Student: The site on this target, an esterase from Saprospira, spans strands and loops where acidic and basic side chains mingle with nonpolar ones. How can a nanobody cover the greasy parts while accommodating charges that water already solvates well?

Target: MRVKLPLAKRYPFETPLSIRVNDLNYGNHLSNDRFLTLAHEARMRFFALLGYKETDFAGEDLIMSDAAQMFLAEGFWGQEIVIQIAVGDIYSLGFDLHYRFLRPEDQQEMARIKTALLCYNYQAKKLVRLPKEAAEKLEKYQGF

Starting nanobody: EVQLVESGGGLVQAGGSLRLSCVASGIVDNLDWMAWYRQPPGNERDWVATILTLTTFYADSVKGRFTVSRDNAKNTLYLQMNSLEPEDTATYYCWDQNREIWGQGTLVTVSS

Modelled complex:
């Protein structure tokens, strides 16, 4: 089955990034595995906007339960890209984030990524409920 | 069934200013990737500027002179054009990247 990721109706958060040399494979192209690394940087910036970290997300840790990627165009050294984020479904234990990678100068959509994140208590080593205050903040950034 | 309608074009002397508008009508969501293009007489369309949710990008030929902005409450995209030059003469088009639709265009003529 081919991976399909939906386009959100809106992307309330976005951040610019530059493609770095260590993100490349041979031929100065962005390696496919580096899209998740760039998504991680964008996600950390989004959480900081909410006042959170991955290790202190309203008092809990986050872990990733799954990810899906659609690759649409190649990236190259020195290009400035924009990563847009929309919150997807919000569950009792976590939430989905949807990422859209754009290269505005070439009018290219480069990739779509989805990650599922779960709240985790690191000391107790078990999943815990997504705190209500975090869910309320996330709702303001839903795009579906 | 989304339509884009540009307005604000006209004749202006070199060094002058114009403000173009692009109104999106219909059921409108996902206007977070919009652009302006221009087509000089007898030439191909050239990219002018792009506006994402928060970030803007400009062609080198217009940087510092043109500003793109958006009023989400009115579903309207703007292009403020200052210090106009005769080479800015073109039909200006609004482009919705997500839907891949163009507006009808508005003509800007810059006289020397």
């Amino acid at each position: 089955m081919r991976v399909k990721l939906p386009l959100a109706k809106r992307y309330p958060f976005e951040t610019p990034l530059s493609i770095r040399v260590n993100d490349l494979n041979y031929g100065n192209h962005l390696s496919n595995d580096r899209f998740l690394t760039l998504a991680h940087e964008a996600r950390m910036r989004f959480f900081a906007l909410l006042g959170y970290k991955e290790t202190d997300f309203a008092g809990e840790d986050l872990i990733m339960s799954d990810a899906a990627q659609m690759f649409l165009a190649e990236g190259f050294w020195g290009q400035e890209i924009v990563i847009q984020i929309a919150v997807g479904d919000i569950y009792s234990l976590g939430f989905d984030l949807h990422y859209r990678f754009l290269r505005p100068e070439d009018q290219q959509e480069m990739a779509r990524i989805k990650t599922a994140l779960l709240c985790y208590n690191y000391q107790a080593k078990k999943l815990v409920r997504l705190p209500k205050e975090a869910a309320e903040k996330l709702e303001k950034y839903q795009g579906f | 069934e989304v339509q884009l309608v540009e307005s604000g074009g006209g004749l202006v002397q070199a060094g002058g200013s114009l403000r173009l508008s692009c109104v999106a009508s219909g059921i409108v969501d996902n206007l977070d990737w919009m652009a302006w293009y221009r087509q000089p007489p007898g030439n191909e369309r050239d990219w002018v500027a792009t506006i994402l949710t928060l970030t803007t990008f400009y062609a080198d030929s217009v940087k510092g002179r043109f500003t793109v902005s958006r009023d989400n409450a009115k579903n309207t995209l703007y292009l403020q054009m200052n210090s106009l030059e005769p080479e800015d003469t073109a039909t200006y088009y609004c482009w919705d990247q997500n839907r891949e639709i163009w507006g009808q265009g508005t003509l800007v003529t810059v006289s020397s």

Tutor: We can approach that by comparing each design with the incumbent, the best one so far. Every structure and every verdict on binding here is computed rather than measured. Numbering runs sequentially along each chain, without an antibody scheme, and substitutions are always in the binder. The starting nanobody has no reliably predicted placement on the target.

Student: What does D32P do in CDR1?

Tutor: Computed binding goes down. Proline removes a negative charge and restricts the backbone, but neither version docks convincingly, so no contact explains the drop.

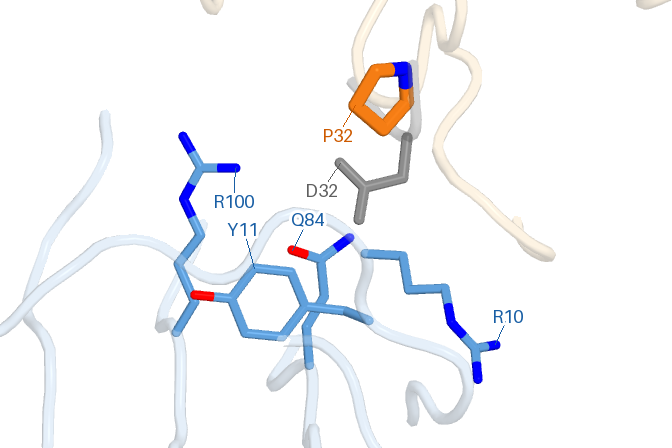
D32P beside target R10, Y11, Q84 and R100, with the old side chain gray, the new one orange and target residues blue. Here and below, any dashes link polar atoms that lie close in one sampled model; a bond that most other predictions lack is treated as absent in the text.

Student: And D29A+L54S+N98K, one substitution in each CDR?

Tutor: The combination is inferior by the score. It removes an acid, trades a hydrophobe for a small hydroxyl side chain and adds a base. The placement stays uncertain, and the three effects cannot be separated.

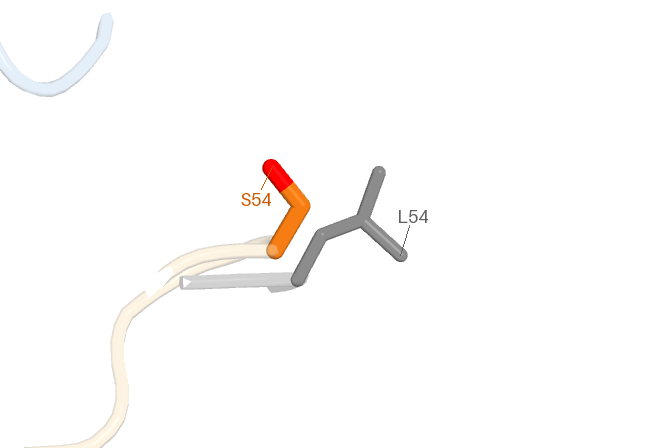
L54S, with the old binder overlaid on the new pose and no target residue near enough to draw.

Student: How about W33H+L52I+T53E?

Tutor: That is predicted to weaken binding. A smaller, more polar ring enters CDR1, while CDR2 gains a beta-branched hydrophobe and an acid. Without a trustworthy complex, none can be singled out.

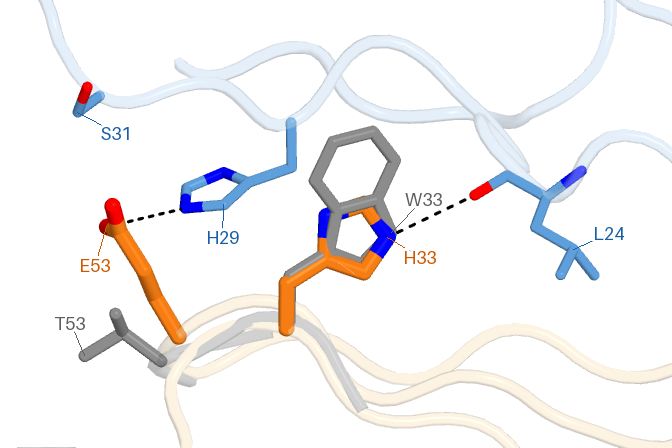
W33H+T53E near target L24, H29 and S31, with the old binder overlaid on the new pose.

Student: What about N98L alone, in CDR3?

Tutor: It is computed to be unfavorable. Leucine is about the size of asparagine but lacks its hydrogen-bonding amide. The docking is too uncertain to tell whether that is the cause.

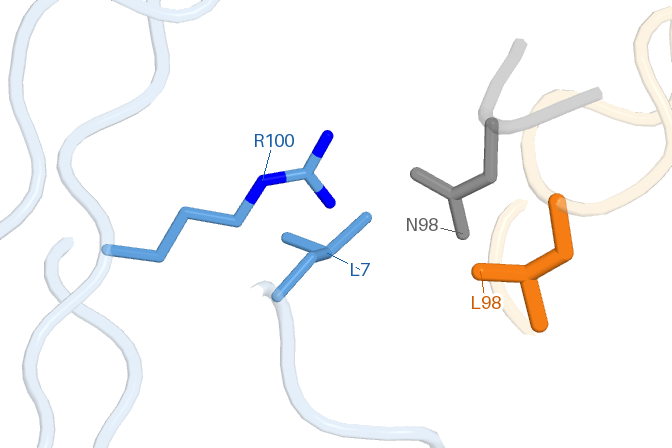
N98L with target L7 and R100.

Student: And T53L, in CDR2?

Tutor: This is expected to reduce affinity. Threonine's hydroxyl gives way to a larger hydrocarbon, and the nanobody still finds no dependable position.

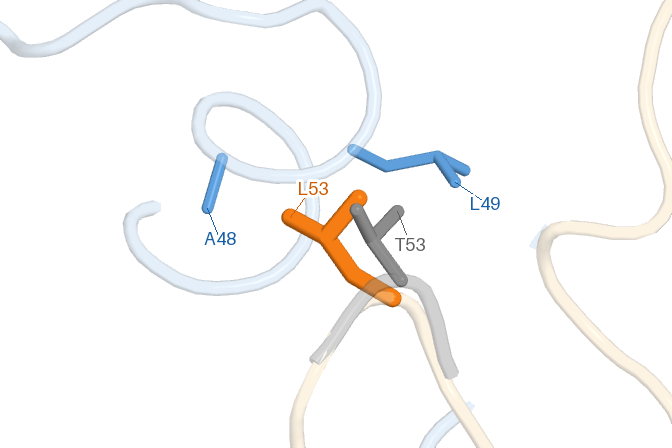
T53L near target A48 and L49, with the old binder overlaid on the new pose.

Student: What happens with D32G+L52G+L54F?

Tutor: Computed binding falls. Two side chains disappear, which may loosen CDR1 and CDR2, and an aromatic ring arrives. There is no credible interface from which to apportion the loss.

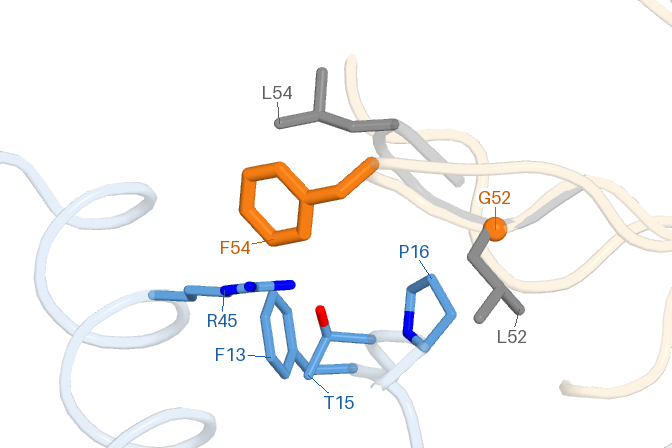
L52G+L54F near target F13, T15, P16 and R45, with the old binder overlaid on the new pose.

Student: How does T50N fare, at the start of CDR2?

Tutor: It is inferior to the incumbent by the score. Both residues are polar, though asparagine holds its hydrogen-bonding groups farther out. The unresolved docking leaves the result unexplained.

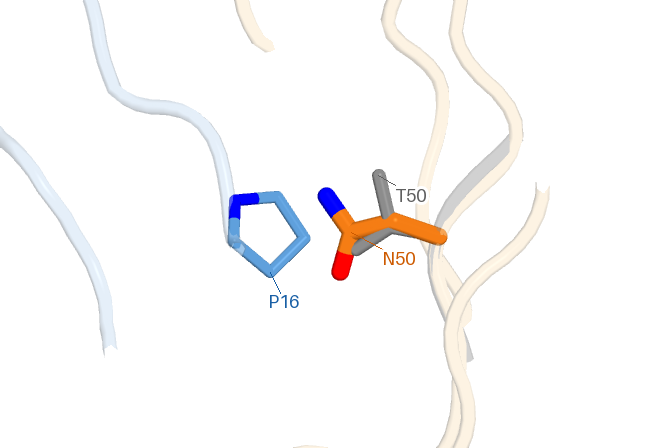
T50N near target P16, with the old binder overlaid on the new pose.

Student: And T53M?

Tutor: Methionine is predicted to weaken binding. Like leucine here, it removes the hydroxyl and adds bulk. Either change might matter, but with no reliable pose that is only a guess. The starting sequence remains the incumbent.

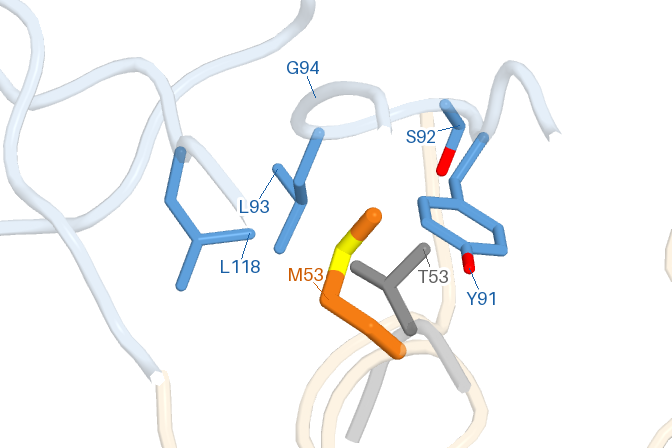
T53M near target Y91, S92, L93, G94 and L118, with the old binder overlaid on the new pose.

Student: What does T55Y do in the same loop?

Tutor: Computed binding goes up, and this design becomes the incumbent. Where T55 had no dependable partners, the nanobody now has a credible pose. Its Y55 lies against target E14 and P16, and its backbone forms a hydrogen bond with E14.

Tyrosine offers a broad face to the proline ring and the methylene groups of glutamate. Because threonine has the same backbone groups, I infer that this added packing helps settle CDR2 against the target's strand.

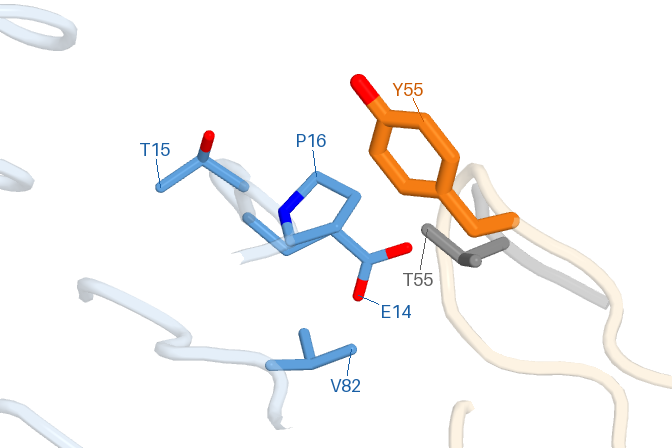
T55Y with target E14, T15, P16 and V82.

Student: With Y55 in place, what about D32I+F57Y+Q97R?

Tutor: Together they are expected to enhance affinity greatly, and all three carry into the new incumbent.

In CDR1, D32 had a salt bridge with target R100 and a hydrogen bond to the backbone of target Y11. I32 gives up both and rests against target R10 and Y11. An arginine stem and a tyrosine ring both offer nonpolar surface, and an exposed salt bridge can be worth little once the cost of displacing water is paid.

In CDR2, F57 touched target E80, V82 and P104, and Y57 keeps the latter two. In CDR3, R97 retains glutamine's packing against target Q107 and the hydrogen bond to its backbone, while bringing a positive charge near target R100. Binder N98 also gains contact with target L7. Since the substitutions arrive together, this comparison cannot divide the credit.

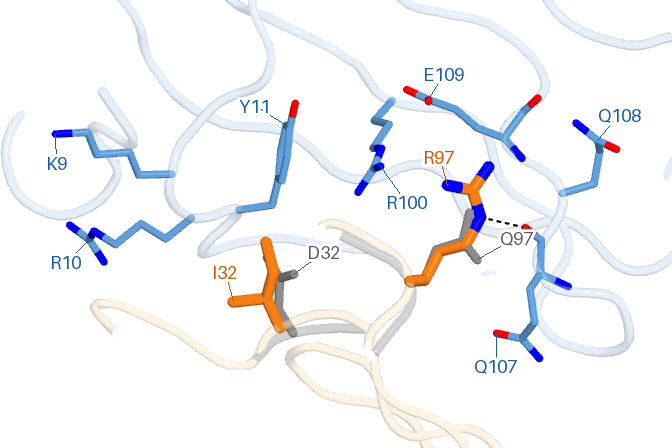
D32I+Q97R with target K9, R10, Y11, R100, Q107, Q108 and E109.

Student: What does L52M do to that incumbent?

Tutor: It is computed to be strongly unfavorable. Binder L52 sits against target V82 and L102, a hydrophobic patch on the strands, and with methionine the pose is no longer reliable. Both side chains are nonpolar, so shape seems to matter: branched leucine may fit where a longer, more flexible chain does not.

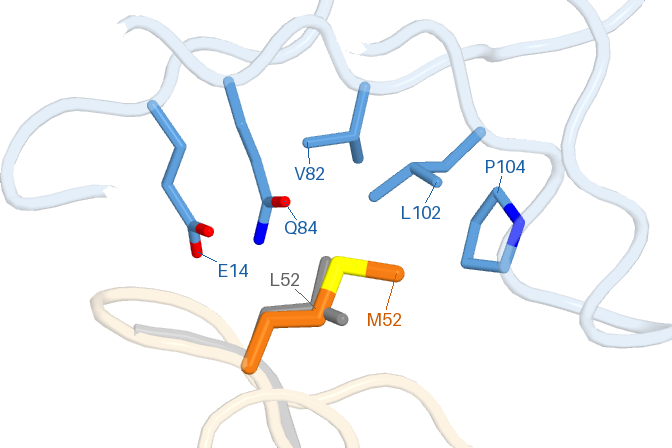
L52M with target E14, V82, Q84, L102 and P104.

Student: And Y57E?

Tutor: Computed binding goes down sharply. The binder's ring had covered target V82 and P104, and the glutamate variant has no convincing placement. It probably loses that nonpolar cover, and it may also bring an acid near target E80 and E105. Phenylalanine and tyrosine both support a pose here, which points to the ring as the useful feature.

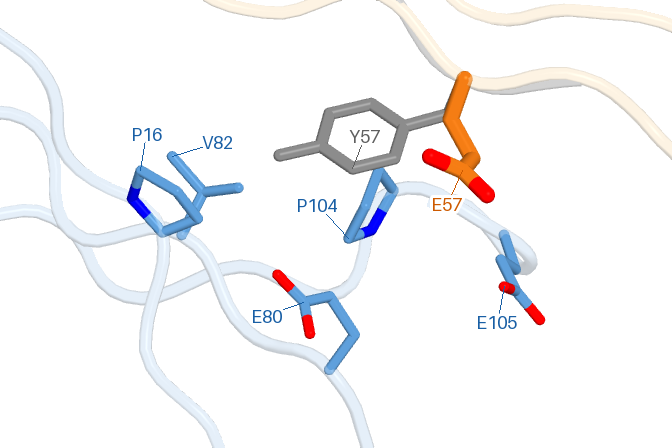
Y57E with target P16, E80, V82, P104 and E105, the variant overlaid on the earlier design's pose.

Student: How does L52A compare?

Tutor: It is far inferior by the score. Alanine loses leucine's contacts with target V82 and L102 and only grazes target E14 and Q84. Binder W33 also changes partners, leaving target R100, Q107 and Q108 for V82, Q84 and P104. The tryptophan appears to move toward the vacated space, so shortening one side chain may cost its neighbor's contacts too.

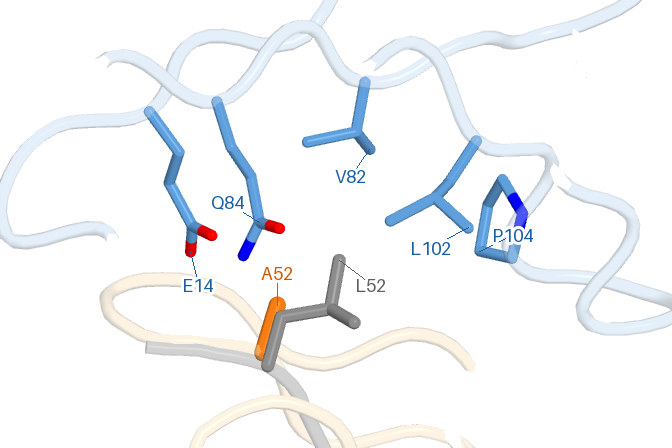
L52A with target E14, V82, Q84, L102 and P104.

Student: And L52D?

Tutor: Aspartate is predicted to weaken binding greatly. Leucine's packing on target V82 and L102 gives way to an uncertain placement. Aspartate is branched too, but shorter and charged, and burying a carboxylate against hydrocarbons is costly. Together with methionine and alanine, it suggests that this patch selects for both nonpolar character and fit.

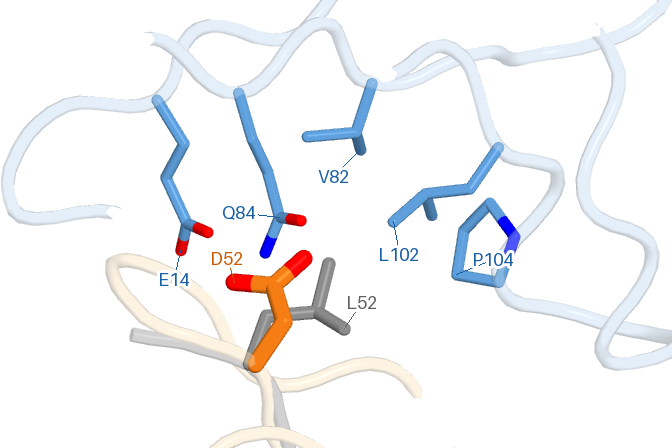
L52D with target E14, V82, Q84, L102 and P104, the variant overlaid on the earlier design's pose.

Student: What about Y55N?

Tutor: That is expected to reduce affinity, though less severely than the substitutions at 52. N55 keeps the backbone hydrogen bond to target E14 and adds another through its side chain. However, the ring's packing on target E14 and P16 is gone, and binder T53 also stops packing against E14. An extra hydrogen bond apparently does not repay the lost surface, consistent with small, polar threonine also trailing tyrosine here.

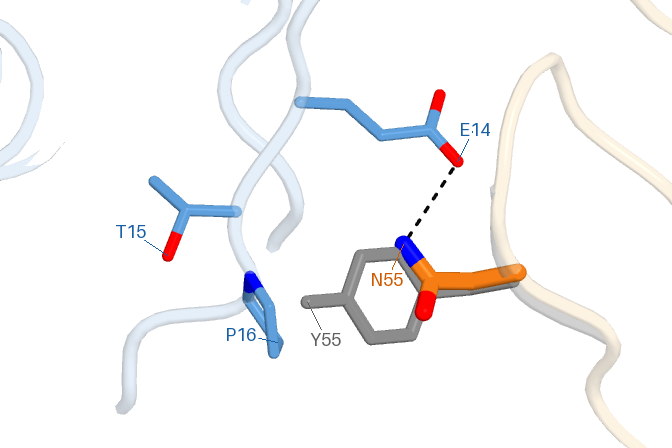
Y55N with target E14, T15 and P16.

Student: What happens with R97Q, restoring the original residue?

Tutor: Computed binding drops steeply. Glutamine still packs against target Q107 and hydrogen bonds to its backbone, and the like-charge pairing with target R100 disappears, so the contacts do not explain the loss. Longer-range attraction between arginine and acids such as target E109 is one possibility. The reversal does isolate R97 as an important contributor in this background, while the individual worth of I32 and of Y57's hydroxyl stays unknown.

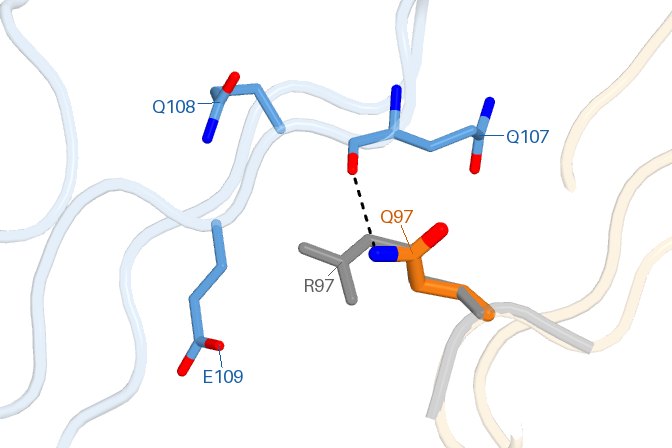
R97Q with target Q107, Q108 and E109.

Student: Which design is best overall?

Tutor: The one carrying D32I+T55Y+F57Y+Q97R. It is far superior to the start by the score, although its predicted interface is only moderately confident.

Final nanobody: EVQLVESGGGLVQAGGSLRLSCVASGIVDNLIWMAWYRQPPGNERDWVATILTLYTYYADSVKGRFTVSRDNAKNTLYLQMNSLEPEDTATYYCWDRNREIWGQGTLVTVSS

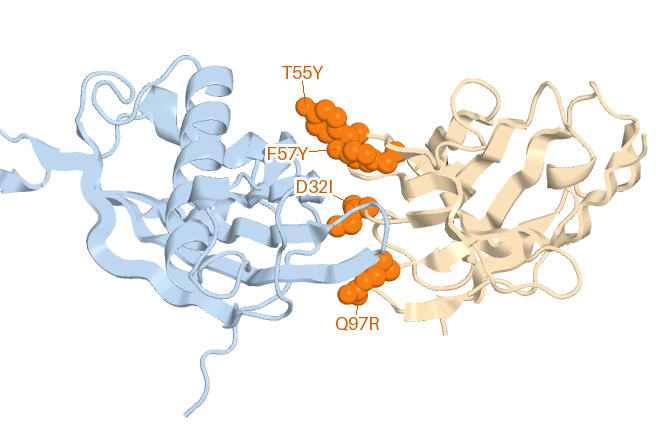
The whole final complex, with the target pale blue, the binder pale orange and side chains that differ from the start as orange spheres.

Student: So what does this target want from a binder?

Tutor: The predictions favor nonpolar cover over its strands, edged with hydrogen bonds. The best-supported choices are leucine at binder 52 against target V82 and L102, tyrosine at 55 against target E14 and P16, an aromatic ring at 57 over target V82 and P104, and arginine at 97 beside target Q107.

Other preferences rest mainly on the modelled contacts. Binder W33 spreads a large ring across target R100, L102 and Q107 through E109, and I32 meets target R10 and Y11. Binder T50 hydrogen bonds to target Q107 and the backbone of P104, T53 to the backbone of target Y11, and N98 to target R100. The binder's backbone from 53 to 55 engages target E14, while its framework residues Y37 and W47 lean on target Q107 and E105, respectively.

The predictions disfavor shrinking, lengthening or charging L52, putting an acid at 57, replacing the ring at 55 with a small polar side chain, and returning 97 to glutamine. They also caution against judging a design by one charge pair or hydrogen bond, since the favored nanobody gives up a salt bridge and accepts a nearby like charge.